Editing an antibody Fv against a Mesorhizobium DUF982 protein

The target is a DUF982 domain-containing protein from Mesorhizobium.

Target sequence: MTDRKSFDSPVKLQVGGDKTLRTVKSVEGACEVLIDWPHARRGPFYQSAREVVEAAIAGTATPQQAREAFAALAAHAGVIVDE

Starting Fv, numbered sequentially along each chain: VH: EVKLHQSGAELVNPGASVKISCKAPGYTFDLFALEWVKQRPGHGLEWIGEIDPQDGATNYNEKFKDKATFTADTSSNTAYMQLSSLTSDDSAVYYCAKINENYWGQGTTVTVSS VL: DIELTQSPSSMYASLGERVTITCKASQDVGLYLNWFQQKPGKSPKTLIYHAKKLADGVPSRFSGSGSGQDYSLIISSLEFEDMGIYYCLQTYNKQPTFGGGTKLELK

Predicted complex (target, then binder):
Amino acid sequence: MTDRKSFDSPVKLQVGGDKTLRTVKSVEGACEVLIDWPHARRGPFYQSAREVVEAAIAGTATPQQAREAFAALAAHAGVIVDE
Amino acid sequence: EVKLHQSGAELVNPGASVKISCKAPGYTFDLFALEWVKQRPGHGLEWIGEIDPQDGATNYNEKFKDKATFTADTSSNTAYMQLSSLTSDDSAVYYCAKINENYWGQGTTVTVSS
Amino acid sequence: DIELTQSPSSMYASLGERVTITCKASQDVGLYLNWFQQKPGKSPKTLIYHAKKLADGVPSRFSGSGSGQDYSLIISSLEFEDMGIYYCLQTYNKQPTFGGGTKLELK
């Protein structure tokens, strides 16, 4: 089986108190960020990202679909870092 | 090492309010929420709620929504919790934390006198 | 609210013993479960996050297992410094809740 859960390009986030970049390369990596997402910021963009990421884990959506939903959330939240 | 510094212990009268500060020297607020936790002797840990310091969005445990008020000042990297209408049940140690980063304050003891 | 029931509420164990502490959730919480240690007079310390991931600086004798509603914290070989109270926390919904705690004492 090929690695079907990798993103075509990473999503880079600025996270943590030390301003460390977090590079999200896969559906599983996105899932881990979503688990830690602040509850107060779990609006419609979060809900969409969670749904598509879970679908990608289950194989009913592509990793690239999950990447785009996750990146949209990160951009909406203002934490995405341009490359 | 302690990465979050809380204000000192408080001895207060019933019915008063108290404001606890939580400062992160060399730390900037980010994606992960700052959380507040209560520990009363014999009662374990209770989650009070959280604040996103960047935009001030809050999420309170329903039990504490009329007791606690969170604010944050991003220019000083300081968060605050105000406890109002204090009773003896509010006597506890209160922690601020960024739980996912394993940052915990040293705790602030609040004692409500009889 | 999602209730977390920890078992046992307290226990005695010997040095070198394998210790298992359980946390049962009232519903499926997936990977949204953390474990904490609190020694007397100290702040809590995160041991395990995302149900199974060891936090930085935590000895490898600690591990997390489980899924769905049934989770365990395991200490493979108990050391004197492991005495204290252990808590689980779920963060699945908007009302995170702690378990009631498990006090671990040297036998």

All structures and binding effects described here are computed predictions, not measurements.

Design 1, heavy-chain N100→E / light-chain Y92→G, is a much poorer predicted binder than the starting Fv, which serves as the baseline. In the baseline, heavy-chain N100 rests against target D36, and light-chain Y92 lies against target R50 and hydrogen-bonds to it. The edited Fv cannot be placed reliably. Glutamate may repel the aspartate, and glycine offers the arginine no side chain, but the two effects cannot be separated.

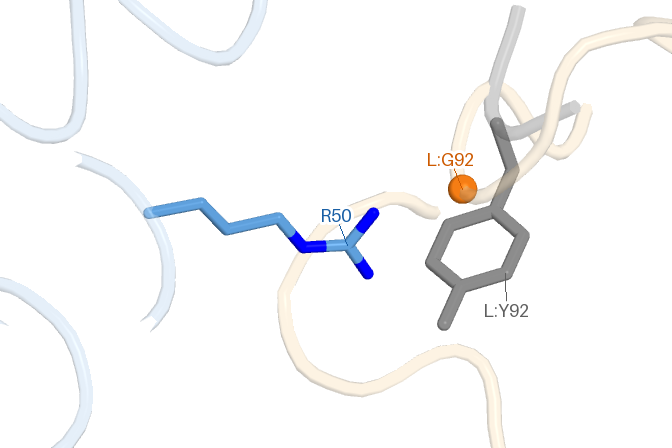
Light-chain Y92→G beside target R50, with the old side chain gray, the new one orange and target residues blue. Only one of the repeated predictions is pictured each time, with dashes for its possible hydrogen bonds; only those that persist from model to model count as bonds in the text.

Design 2 carries light-chain Y32→N / T91→L / Y92→F / N93→L, and predicted binding is much weaker. Before the edits, light-chain Y32 covers target I35, and the backbones of light-chain T91 and N93 hydrogen-bond to target H39. No dependable pose emerges. Losing an aromatic ring beside the isoleucine, or disturbing the loop that holds the histidine, could be responsible.

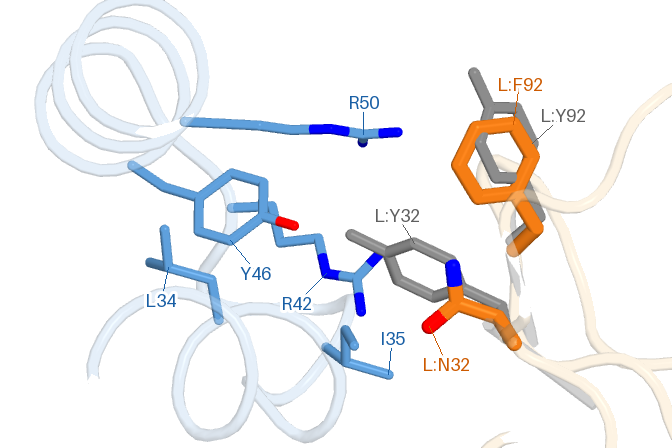
Light-chain Y32→N / Y92→F, laid onto the baseline pose, near target I35, Y46 and R50.

Design 3, heavy-chain L31→D / light-chain L31→F, is predicted to destabilize the complex greatly. The heavy-chain leucine sits on target W37 and P38, and the light-chain leucine on target I35. The new contacts are uncertain, though a charged aspartate would plausibly suit the greasy tryptophan and proline poorly.

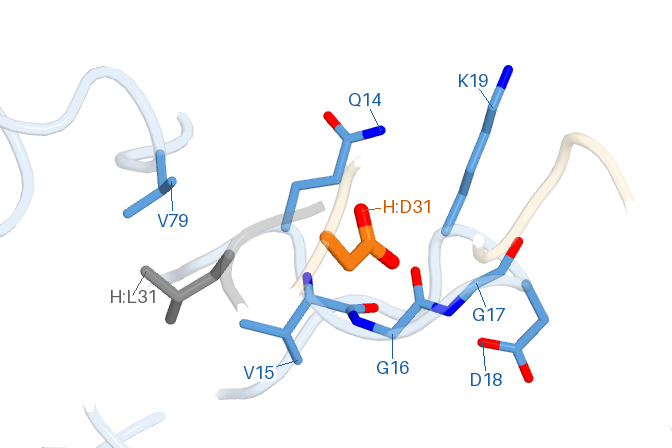
Heavy-chain L31→D, laid onto the baseline pose, with target Q14 through K19 and V79.

With heavy-chain N100→R / light-chain Y32→Q, design 4 is a poorer predicted binder. The original residues touch target D36 and I35 respectively, and their replacements cannot be located with confidence. Arginine could complement the aspartate, so the lost tyrosine ring is the likelier suspect, though neither edit is isolated.

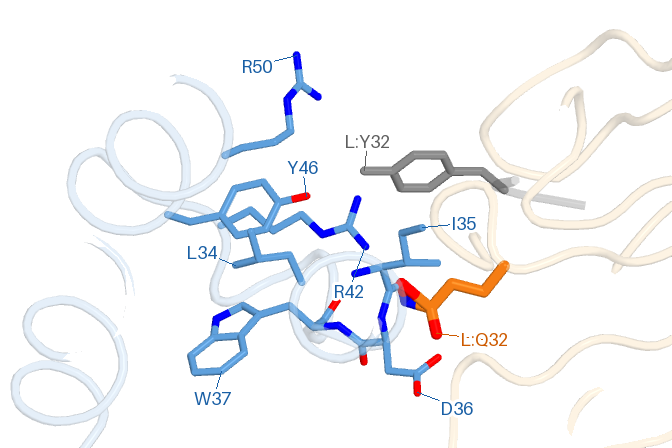
Light-chain Y32→Q with target I35, D36, Y46 and R50.

Design 5 makes light-chain L31→A / Y32→W, and predicted binding is weaker. Both original side chains lean on target I35. Alanine may be too short and tryptophan too bulky to reproduce that fit, but there is no trustworthy pose to check.

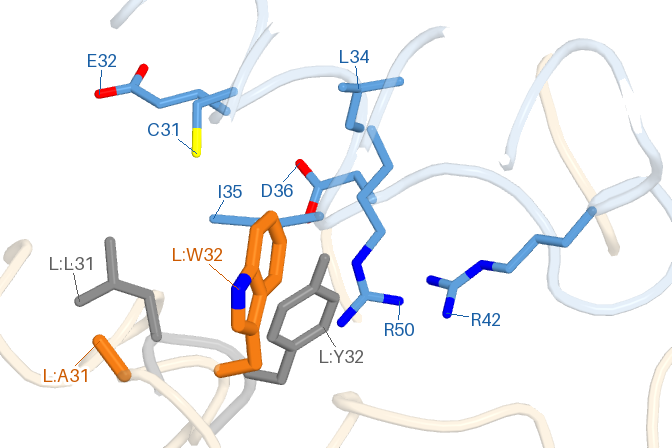
Light-chain L31→A / Y32→W, laid onto the baseline pose, near target L34, I35 and R50.

Design 6 combines heavy-chain D30→I with light-chain K53→H / T91→E / P96→S and is a far poorer predicted binder. In the baseline, heavy-chain D30 hydrogen-bonds to the backbone of target G16 and G17, light-chain K53 forms a salt bridge with target E32, and light-chain T91 and P96 engage target H39. With several regions altered and the new arrangement unresolved, no single edit can be blamed.

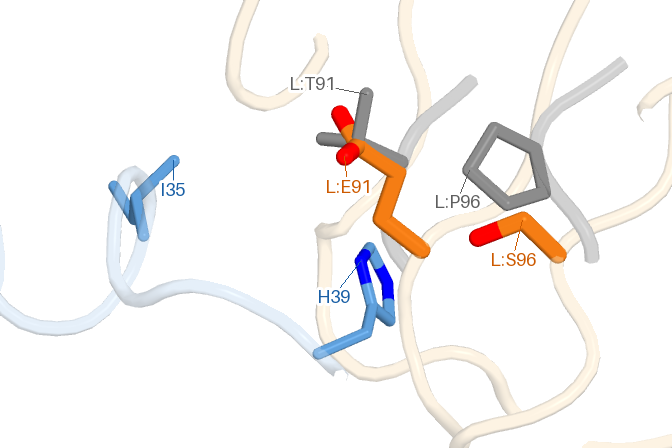
Light-chain T91→E / P96→S near target I35 and H39.

Design 7, heavy-chain T28→Q / light-chain T91→Q, is predicted to destabilize the complex. Heavy-chain T28 touches target K19, while light-chain T91 reaches target H39 through its backbone. Glutamine could in principle keep that backbone bond, and with the pose uncertain, the contacts do not explain the loss.

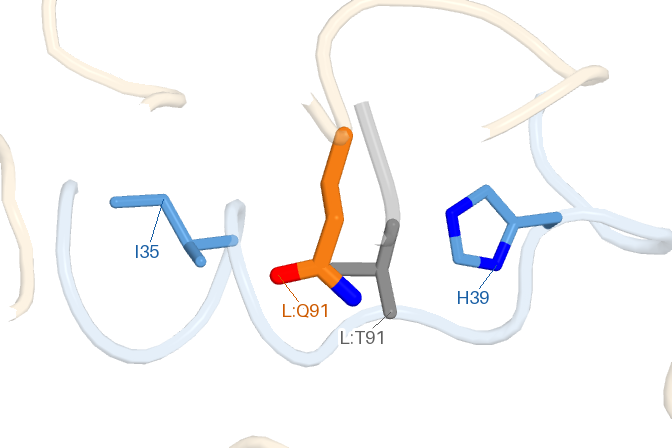
Light-chain T91→Q near target I35 and H39.

Design 8 carries heavy-chain L31→F / light-chain K94→S, and predicted binding is much stronger. Where leucine meets only target W37 and P38, heavy-chain F31 also reaches target V15, R41 and V79, and its backbone hydrogen-bonds to that of target V15. A few contacts disappear, including heavy-chain A33 against target P38. Light-chain position 94 only grazes target H39 either way. The larger ring filling a mostly hydrophobic patch is the probable cause, although it is not tested alone. This design becomes the baseline.

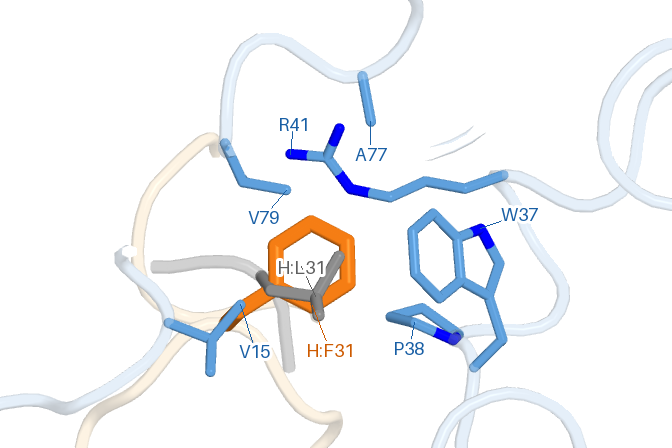
Heavy-chain L31→F among target V15, W37, P38, R41, A77 and V79.

Design 9, light-chain Y32→W / S94→N, is a poorer predicted binder than this baseline. Tryptophan keeps the tyrosine's contacts with target I35 and R50 and adds target L34, but trades a hydrogen bond to target Y46 for one to target E54. Light-chain L31 also loses target I35, and light-chain H50 stops packing against target E32, suggesting that the larger ring unsettles its neighbours. Light-chain position 94 stays peripheral.

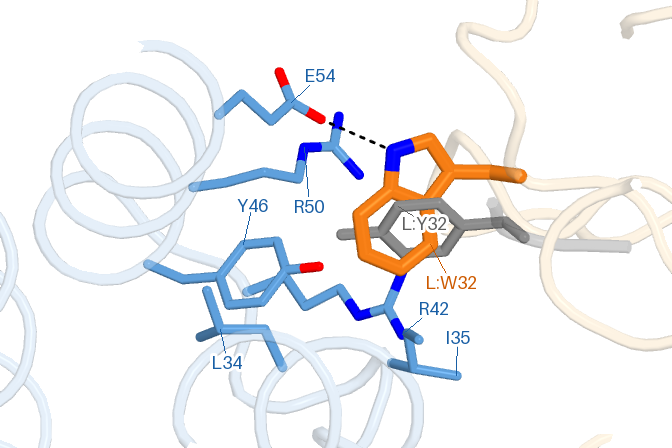
Light-chain Y32→W with target L34, I35, Y46, R50 and E54.

Design 10 joins heavy-chain N100→P to light-chain L31→N / K53→R / S94→K, and predicted binding is weaker. Proline gives up the hydrogen bond to target D36 and lies against target I35, which light-chain N31 no longer covers. Light-chain R53 pairs with both target E28 and E32, and light-chain K94 meets target H39. However, the pose shifts and heavy-chain F31 loses its hold on target V15. The added salt bridge apparently cannot offset these losses.

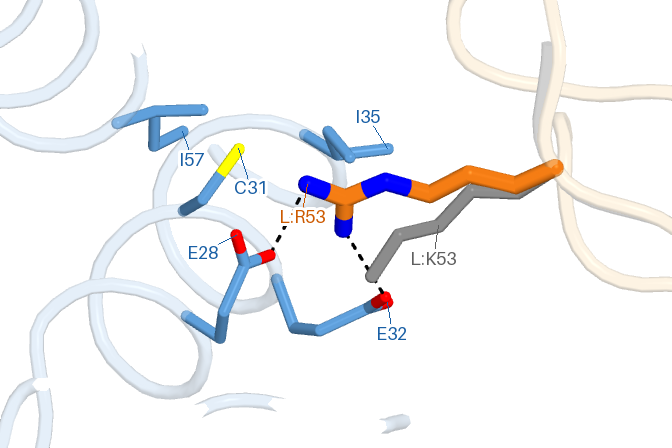
Light-chain K53→R near target E28 and E32, with the baseline Fv laid onto the new pose.

Design 11, heavy-chain D55→E / A57→L, is predicted to stabilize the complex. Heavy-chain A57 hardly reaches target A40, whereas leucine settles against target R41. Meanwhile the salt bridge from heavy-chain D55 to that arginine dwindles to a marginal contact. Nonpolar packing along the arginine may outweigh the lost charge pair, but the edits are not separated. Both enter the baseline.

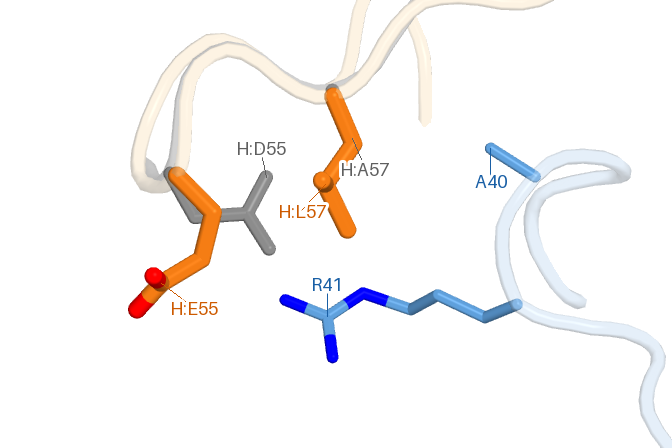
Heavy-chain D55→E / A57→L beside target A40 and R41.

Design 12 pairs heavy-chain N100→R with light-chain L33→F / N93→S / P96→L and is a better predicted binder. Heavy-chain R100 replaces a hydrogen bond to target D36 with a salt bridge, despite approaching the like-charged target R22. Light-chain S93 keeps the backbone bond to target H39, light-chain L96 still lies against that histidine, and light-chain S94 now joins them. Light-chain F33 has no consistent target contact, and heavy-chain L57 slips off target R41. The salt bridge and a closer fit around the histidine may both contribute. Arginine also appears in design 4, so the loss there probably reflects its companion edit or background. All four edits carry into the baseline.

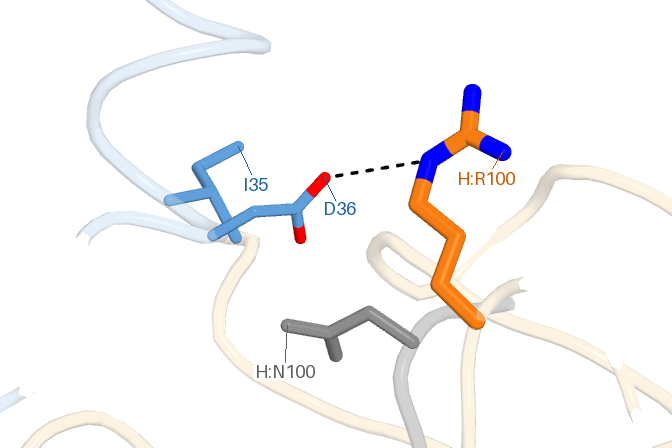
Heavy-chain N100→R near target I35 and D36.

Design 13, heavy-chain T58→S / R100→K, leaves predicted binding about the same. Lysine preserves both the salt bridge to target D36 and the closeness to target R22, and heavy-chain position 58 only brushes target A40 in either form. Either positive side chain seems to serve. The baseline is unchanged.

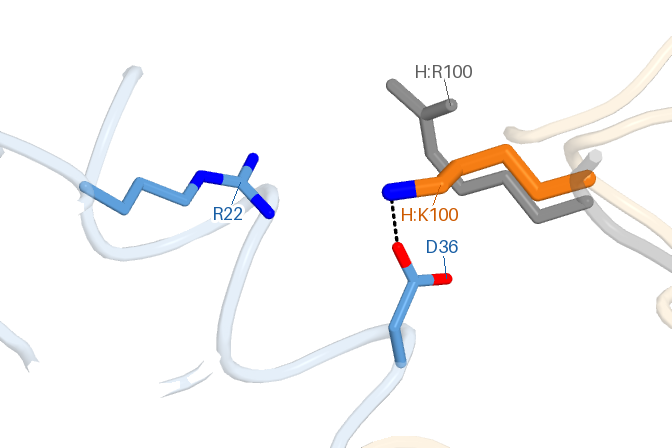
Heavy-chain R100→K with target R22 and D36.

With heavy-chain D52→L / light-chain L96→T, design 14 is a comparable predicted binder. Heavy-chain L52 exchanges a salt bridge to target R41 for packing against target P38, A40 and R41. Light-chain T96 hydrogen-bonds to target H39 instead of leaning on it, while heavy-chain E50 loses a hydrogen bond to that histidine. Gains and losses appear to cancel, and neither edit is kept.

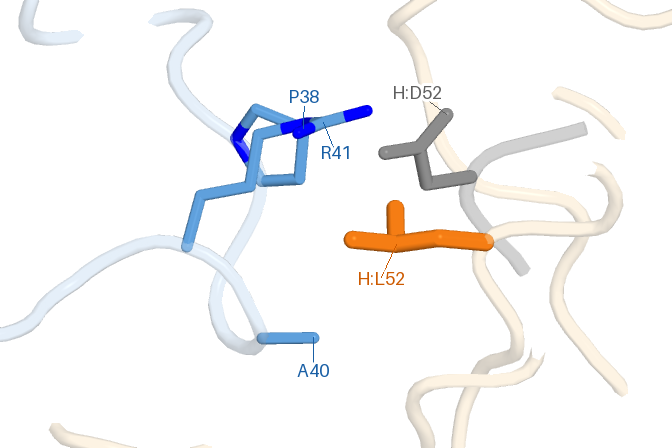
Heavy-chain D52→L beside target P38, A40 and R41.

Design 15, heavy-chain E55→Q / light-chain Y32→F, is predicted to leave the complex about as stable. Heavy-chain Q55 makes fuller contact with target R41. Light-chain F32 lacks the hydrogen bond to target Y46 but keeps target I35 and meets target R50, which light-chain Y92 releases. This suggests that the tyrosine's ring matters more than its hydroxyl. The baseline stands.

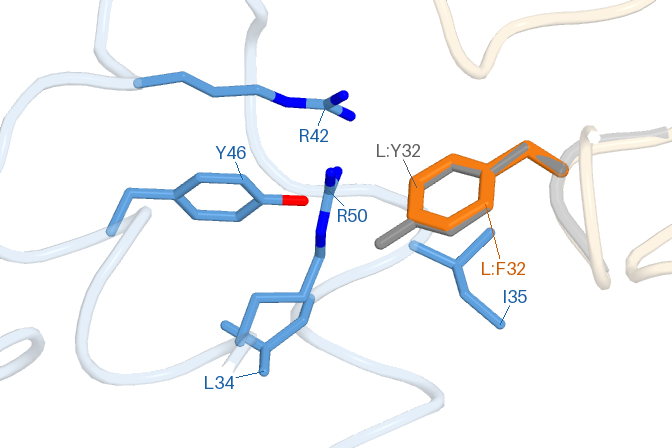
Light-chain Y32→F with target I35, Y46 and R50.

The best overall is design 12, a much better predicted binder than the start, with a confidently modelled interface. It carries heavy-chain L31→F / D55→E / A57→L / N100→R and light-chain L33→F / N93→S / K94→S / P96→L.

Final sequence: VH: EVKLHQSGAELVNPGASVKISCKAPGYTFDFFALEWVKQRPGHGLEWIGEIDPQEGLTNYNEKFKDKATFTADTSSNTAYMQLSSLTSDDSAVYYCAKIRENYWGQGTTVTVSS VL: DIELTQSPSSMYASLGERVTITCKASQDVGLYFNWFQQKPGKSPKTLIYHAKKLADGVPSRFSGSGSGQDYSLIISSLEFEDMGIYYCLQTYSSQLTFGGGTKLELK

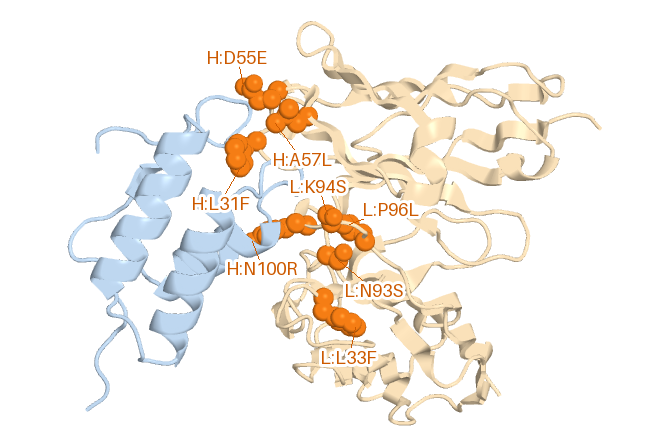
The whole final complex, with the target pale blue, the Fv pale orange and side chains that differ from the start as orange spheres.

Against this target, the predictions favor phenylalanine at heavy-chain 31, seated among target V15, W37, P38, R41, A77 and V79, and arginine or lysine at heavy-chain 100, facing target D36. Around target I35 they favor leucine at light-chain 31 and tyrosine or phenylalanine at light-chain 32. Nearby, light-chain H50 hydrogen-bonds to target D36 and light-chain K53 pairs with target E32.

Target H39 is held by heavy-chain E50 and the backbones of light-chain 91 and 93, with either leucine or threonine apparently acceptable at light-chain 96. Target R41 seems to accept either a salt bridge or nonpolar packing from heavy-chain 52.

Weaker predicted binding accompanies aspartate at heavy-chain 31, glutamate or proline at heavy-chain 100, asparagine, glutamine or tryptophan at light-chain 32, and every replacement tried for light-chain L31, T91 or Y92. These are the edits to avoid, with the caution that every preference here is inferred from edits made in combination.